This site poses the problem of covering exposed hydrocarbon while satisfying the polar groups around it. The target is the peptidoglycan-binding protein LysM from the Bacteroidota/Chlorobiota group, where a helix rich in isoleucine and phenylalanine lies beside strands bearing threonines and bordered by charges. All structures here are computed, and every verdict on binding is a prediction rather than a measurement.

Target: MGIFEFIKNIGKAVGIGNEAEEIQAEIQQKLADQVEELTVTYAEGTVILTGTVADQAAREKAVLLAGNVKGVEKVDDRLTIRAPEPVFYTIQKGDTLSKIAREHYGDASKWKALFEANREVIEDPDLIYPGQRIRIPQDL

Starting design, a helical minibinder of 81 residues: SDEEREERIRRLNEVIRRAFREWMRESPELFSLLSDEQLQELRDMIEGPRQFRSFSEFVHRLIDFFLKYLGPEGFRRAWLQ

Folding the sequences together gives this model.
């Protein structure tokens, strides 16, 4: 049993209302797939938000939606922002990691970050093969 | 009234302490993430002589405790477990 369920069980036992469920439903309705694993805790005017949002705009919208609910005095924002959707690239003849980094990031010097992101399939940064599939991190 | 408020505080702390003992028995994996010193700090917070004055105080102090020692990623994993 996790921390959220422990808190929720105590709230039910002491007679806390359904404000958290109403706030959760509103955020889920308005943001849809921009929010994942959303949980809402409400205690005496404070709303605590946890989960994953698509970007900073979605984070701010979630906080705004919670904060404009009648009776909410404070929003404790514990949301994290989703990592960018993964991009994959298939290595072509003549590629190097620095060339791939230049083309995808505009910065050849990011080849080391590209290498570290692909250590599961690249052991030596100077030894890559045509047809090899690698991931292009979007958060560099 | 003051009497009703103090009764709600006593009830809150009784519920918290009972639920905490059950939680520790039922979820040993979660508590294995804490060092012995960290676990003792948690026991002192929940079972010590100082009562939580509100549900909100309890929630915030509990979340701050786990976030401090597990960090953001460990906390997220422990949150819904």
């Amino acid at each position: 049993m996790g921390i959220f369920e422990f808190i929720k069980n105590i709230g039910k036992a002491v007679g806390i209302g359904n404000e958290a469920e109403e706030i959760q439903a509103e955020i889920q309705q308005k943001l849809a797939d921009q929010v994942e694993e959303l949980t809402v805790t409400y205690a005496e005017g404070t709303v605590i938000l946890t989960g994953t949002v698509a970007d900073q705009a979605a984070r701010e919208k979630a906080v705004l939606l919670a904060g404009n609910v009648k009776g909410v005095e404070k929003v404790d924002d514990r949301l994290t922002i989703r990592a960018p959707e993964p991009v994959f690239y298939t290595i072509q003849k003549g590629d190097t990691l620095s060339k791939i980094a230049r083309e995808h990031y505009g910065d050849a010097s990011k080849w080391k970050a590209l290498f570290e992101a692909n250590r599961e399939v690249i052991e030596d940064p100077d030894l890559i093969y045509p047809g090899q599939r690698i991931r292009i991190p979007q958060d560099l | 009234s003051d009497e009703e408020r103090e009764e709600r505080i006593r009830r809150l702390n009784e519920v918290i302490r009972r639920a905490f003992r059950e939680w520790m028995r039922e979820s040993p994996e979660l508590f294995s993430l804490l060092s012995d010193e960290q676990l003792q700090e948690l026991r002192d917070m929940i079972e010590g002589p100082r009562q939580f004055r509100s549900f909100s105080e309890f929630v915030h102090r509990l979340i701050d405790f786990f976030l401090k020692y597990l960090g953001p990623e460990g906390f997220r994993r422990a949150w819904l477990q």

Mutations always refer to the binder. Each candidate is built on the working design, the best so far, and compared with it.

The first candidate carries S27N and L30F. S27 hydrogen-bonds to the backbone of target M1, which L30 only grazes. The prediction: essentially no change in binding. N27 keeps the bond and F30 reaches target G2 and I3, but binder H60 loses its bond to target D76, so gains and losses may cancel. The starting design stays.

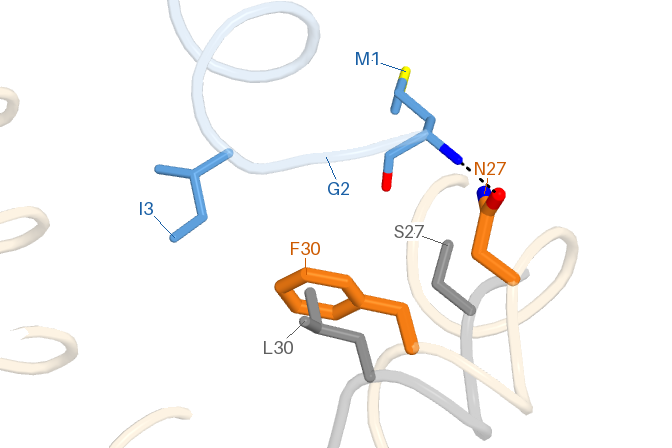
S27N and L30F beside target M1, G2 and I3, with old side chains gray, new ones orange and target residues blue. The close-ups each come from a single predicted structure, whose polar contacts are dashed; the discussion ignores those that don't recur across predictions.

F20W, F55L, F58L and F75Y replace phenylalanines that together cover target I3, F6, I7, I10, G11, I16 and A43. Given these mutations, the model expects diminished binding. W20 and Y75 keep their partners, but L55 loses target I7 and G11, and L58 hardly reaches F6 and I10. Leucine may be too small to cover this helix face.

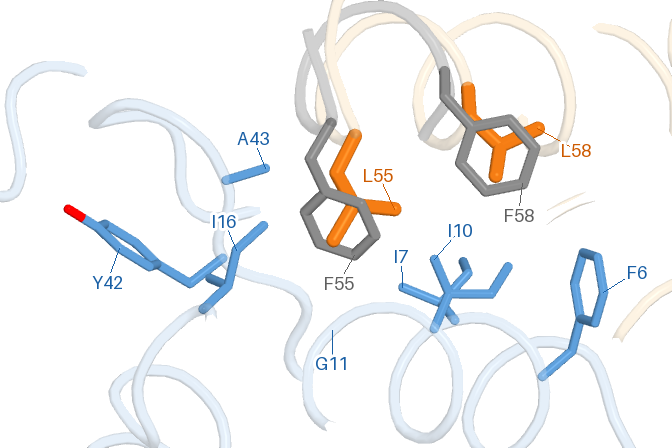
F55L and F58L with target F6, I7, I10, G11, I16 and A43.

Next come S56R and L80N. S56 sits against target A43 and E44, and L80 against target F4. The takeaway is that predicted binding holds steady, and the working design is kept. R56 reaches target T46 but approaches the like charge of K74, while N80 gives up F4. That leucine contact seems dispensable.

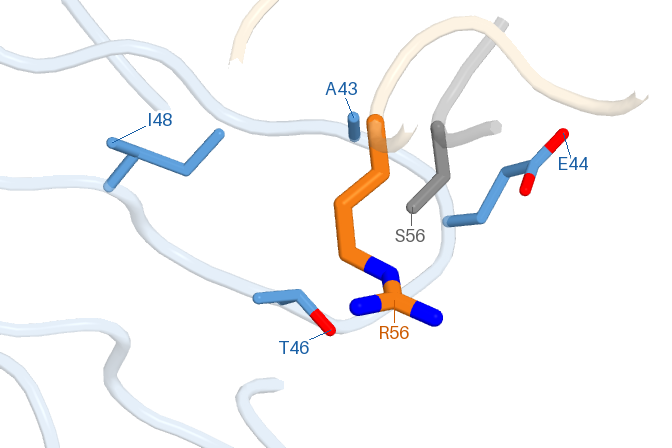
S56R with target A43, E44, T46 and I48.

I16Y, F58W and V59I alter binder helices 1 and 4. I16 touches target I10, F58 touches F6 and I10, and V59 lies on I7, T41 and I48. The binder bearing them is predicted to engage the target far less tightly. No reliable pose emerges, so crowding by the larger rings around target I10 is only a guess.

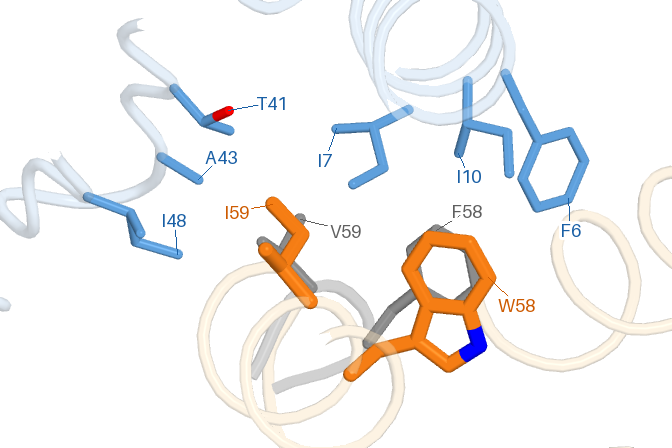
V59I and F58W with target F6, I7, I10, T41 and I48.

I16M is paired with W79F. Binder I16 rests on target I10, while W79 spans I3, F4, I7, T39 and T50 and hydrogen-bonds to T39. With this pair, modelled binding appears diminished. M16 keeps its contact and F79 keeps the backbone bonds to target I3 and F4, but I7, T50 and the bond to T39 are lost. The indole's breadth and NH group probably both help.

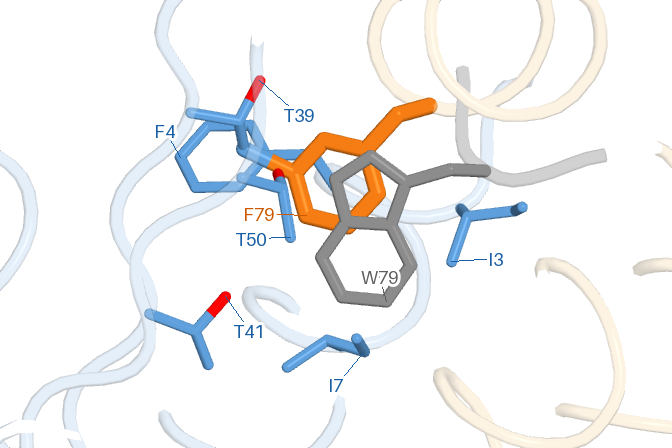
W79F with target I3, F4, I7, T39 and T50.

L12H and I16L change residues near target I10, S56E one beside A43 and E44, and H60Y one that touches T46 and I48 and bonds to D76. This candidate's predicted affinity is lower. Y60 bonds to the backbone of target A43 instead, E56 loses E44, and the binder's first helix sheds contacts. A carboxylate may be unwelcome beside the acidic E44.

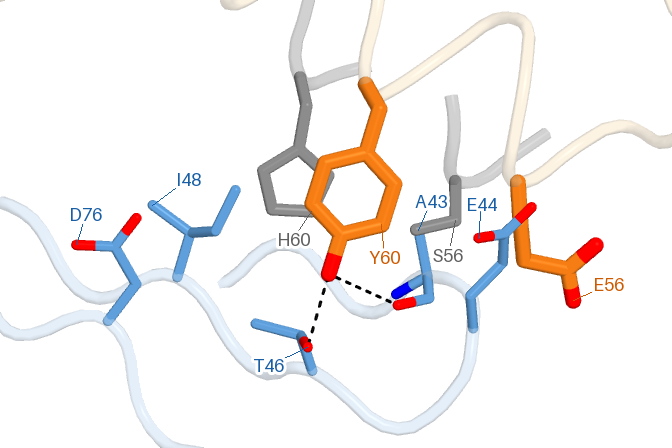
H60Y and S56E with target A43, E44, T46, I48 and D76.

Another candidate combines R53E, V59I and H60S. R53 has no lasting partner, V59 lies on target I7, T41 and I48, and H60 bonds to target D76. The prediction: a better binder, which becomes the working design. S60 hydrogen-bonds to target R78, binder S56 gains a bond to E44, I59 keeps I7 and T41, and E53 stays unengaged. A small hydroxyl may suit this polar edge, though no mutation is tested alone.

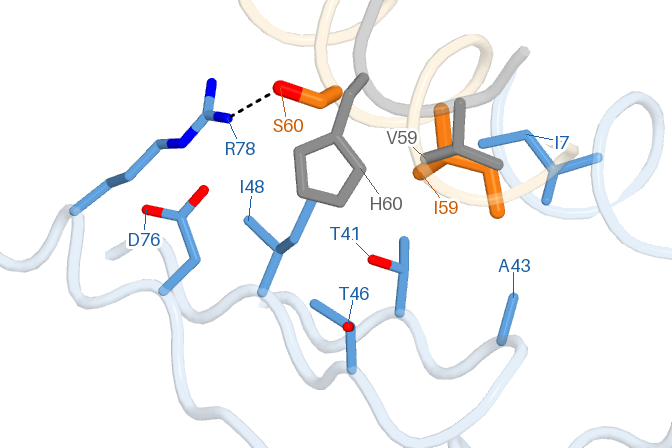
V59I and H60S with target I7, T41, I48, D76 and R78.

W23Q, S60E, F75T and Q81M follow. W23 covers target M1, G2, I3 and F6, S60 bonds to R78, F75 lies on I3, T39 and T50, and Q81 skims M1 and G2. Here the model expects greatly diminished binding. Q23 retains only target F6, and E60 and T75 hold nothing. M81 gains a backbone bond to target M1, apparently poor compensation for the lost rings.

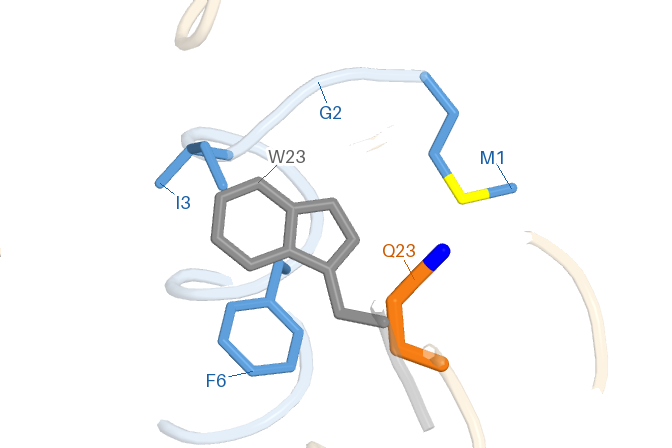
W23Q with target M1, G2, I3 and F6.

F66K, F75Q and A78W all change residues that touch target I3. The takeaway is that predicted binding deteriorates sharply. W78 keeps the alanine's contacts, but Q75 disengages and K66 turns to a salt bridge with target E60. Polar groups likely make poor cover for an isoleucine.

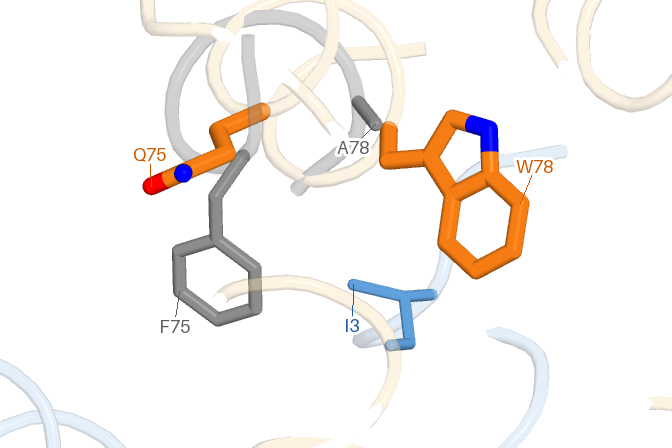
A78W and F75Q near target I3, with the old binder laid onto the new pose.

P49D and Y69H change residues with no stable target contact; alongside them, L62V changes one on target F6 and I7, and W79F one spanning the target's helix and strand. This binder is predicted to engage far less tightly. V62 only brushes target I3, and F79 again loses I7. Uncovering that isoleucine is a plausible cause, though effects on the binder's fold cannot be excluded.

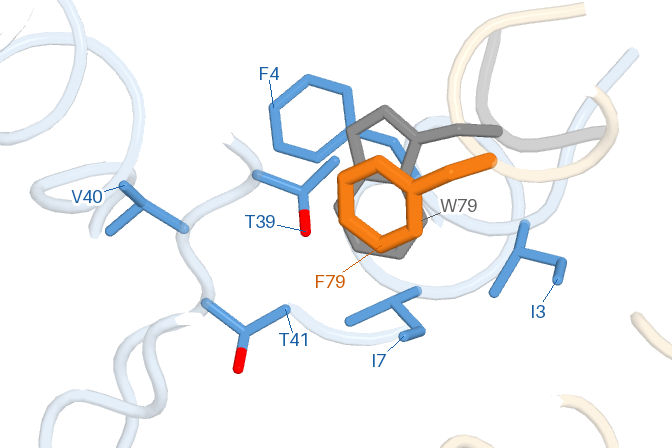
W79F with target I3, F4, I7, T39 and T41.

The next set is A19V, F55M, S60D and D64E. A19 touches target F6 and I10, F55 bridges the target's helix and A43, and S60 and D64 both hold target R78. In their presence, computed binding appears much diminished. V19 keeps its partners, M55 retains only target I7 and I10, and neither new acid engages R78. Placement seems to matter more than opposite charge alone.

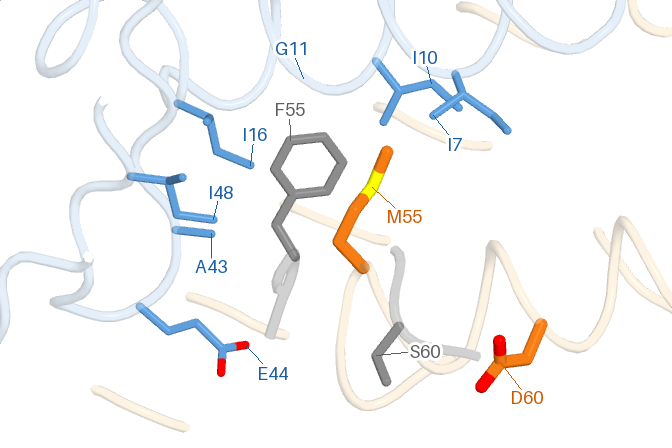
F55M and S60D with target I7, I10, G11, I16, A43 and E44.

S56H and F75N replace a serine bonded to target E44 and a ring lying on I3, T39 and T50. The variant's predicted affinity is far lower. H56 picks up target T46 and I48, but N75 disengages and binder W79 loses its backbone bonds to I3 and F4. F75 may help seat the binder's last helix.

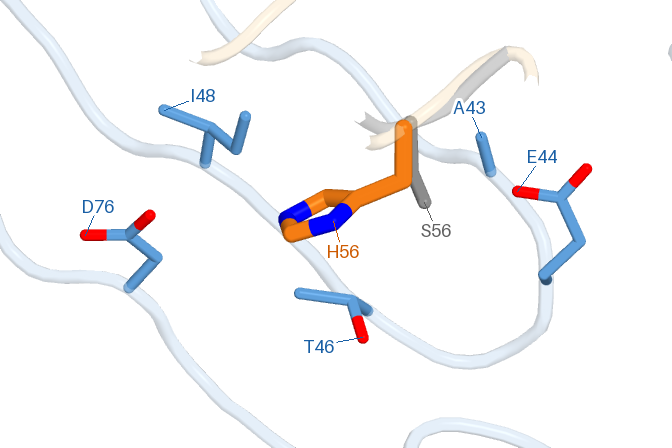
S56H with target E44, T46, I48 and D76.

I16T and S54Q alter a residue on target I10 and one at the fringe of target E44. The prediction: a better binder, and both are carried forward. T16 and Q54 keep much the same contacts, and binder F58 actually loses I10, so the contacts do not explain the gain.

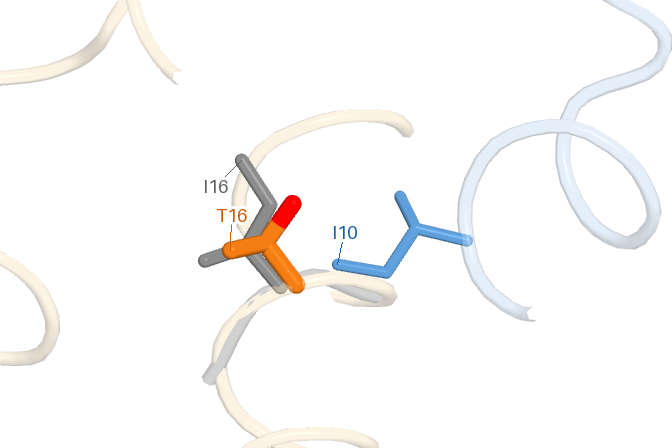
I16T beside target I10.

F20Y, I63K and R76D change residues touching target F6, I48 and E37, respectively. Given these, the model expects much weaker binding. It finds no dependable pose. A lysine against hydrophobic I48 and an aspartate beside acidic E37 are both plausible liabilities.

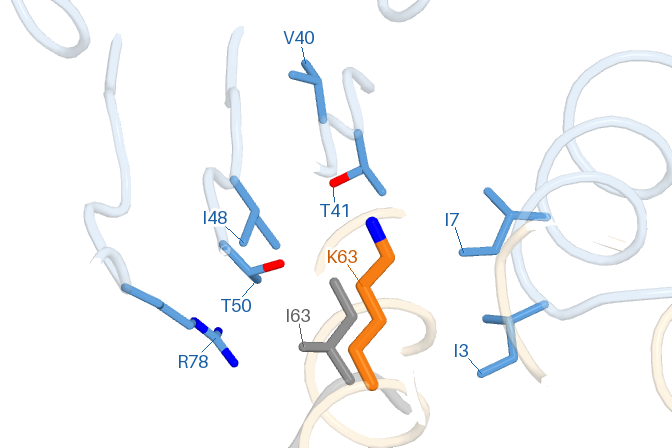
I63K near target T41, I48 and T50, with the variant laid onto the earlier design's pose.

R11V, L62W and I63K come together. R11 bonds to the backbone of target A13, L62 lies on F6 and I7, and I63 on I48. The takeaway is a steep fall in predicted binding. Again the pose is unresolved. The recurrence of K63 casts suspicion on a buried charge, although W62 could also crowd the target's helix.

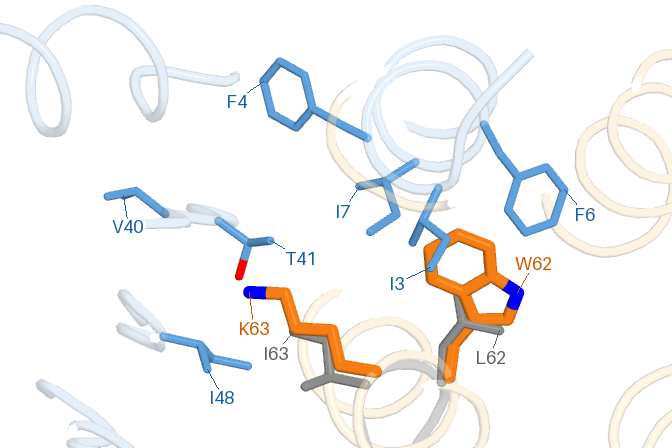
L62W and I63K near target F6, I7 and I48, with the variant laid onto the earlier design's pose.

L30I, Q54K, S56Y and R76H address the rim. L30 skims target M1 and G2, Q54 skims E44, S56 touches A43 and bonds to E44, and R76 touches E37. This binder is predicted to engage more tightly and becomes the working design. Y56 keeps the backbone bond to target E44, lies across T46 and I48, and hydrogen-bonds to D76. I30 settles on target G2, while K54 and H76 change little. Tyrosine plausibly serves both the hydrophobic strand and its acidic border, though the credit is shared.

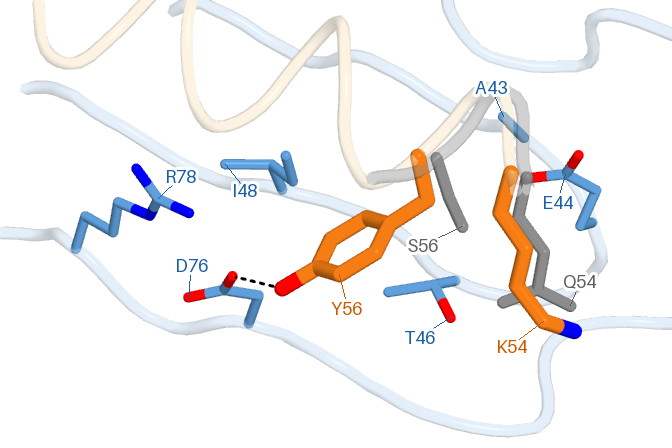
S56Y and Q54K with target E44, T46, I48 and D76.

F58K, L62V and F66L change residues covering target I3, F6, I7 and I10, and Q81I one near M1 and G2. With these, modelled binding appears greatly diminished. L66 keeps target I3 and I81 reaches G2, but K58 and V62 lose hold of the helix, probably exposing the heart of the hydrophobic patch.

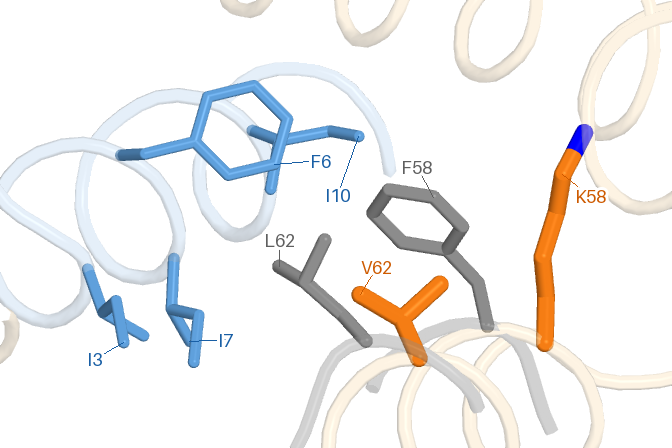
L62V and F58K with target I3, F6, I7 and I10.

S27D and S60N replace serines bonded to target M1 and R78, while I63F and F75L replace residues on target I48 and on I3 and T39. Predicted affinity is far lower. With no trustworthy pose the cause stays open, but hydrophobic character alone may not suffice at binder positions 63 and 75.

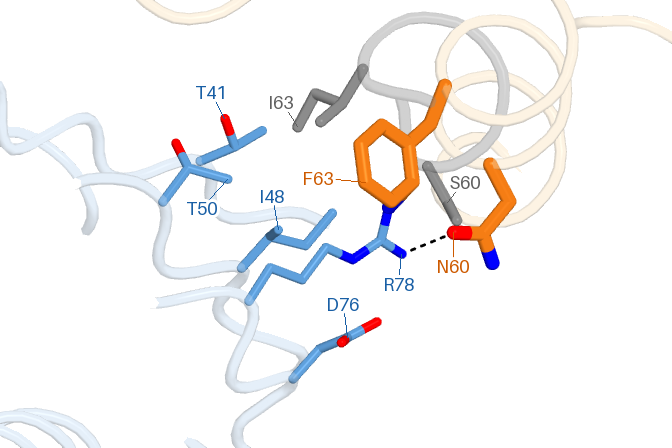
I63F and S60N with target T41, I48, T50, D76 and R78.

The best design overall carries I16T, L30I, R53E, S54K, S56Y, V59I, H60S and R76H. It is predicted to bind far better than the starting design, with a confidently modelled interface.

Final design: SDEEREERIRRLNEVTRRAFREWMRESPEIFSLLSDEQLQELRDMIEGPRQFEKFYEFISRLIDFFLKYLGPEGFHRAWLQ

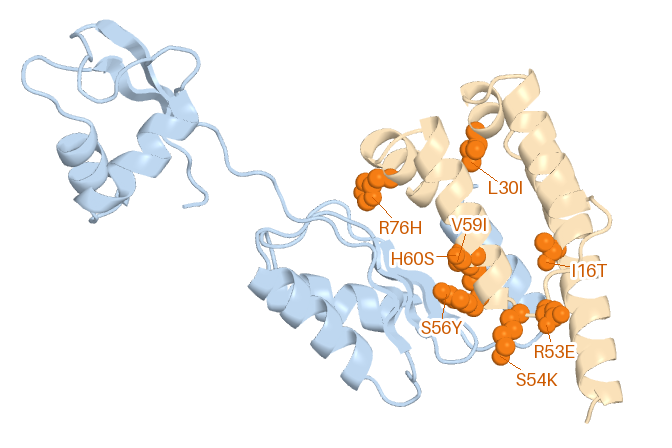
The final complex, with the target pale blue, the binder pale orange and side chains that differ from the start as orange spheres.

The predictions favor a binder that covers target I3, F6, I7 and I10 with closely fitted hydrophobic side chains: aromatic W23, F55, F58, F66, F75 and W79, supported by aliphatic I59 and L62, with I63 on target I48. Backbone hydrogen bonds from binder A78 and W79 anchor the target's N-terminus. At the polar edge, they favor tyrosine at binder position 56 reaching target D76, and serine at 60 with aspartate at 64 holding target R78. Binder positions 27, 30, 54 and 80 look more forgiving. They disfavor smaller or polar replacements in the hydrophobic cover, lysine at 58, 63 or 66, acids at 60, and extra bulk at 58, 62 or 63. Because every candidate changes several residues, these preferences remain inferences.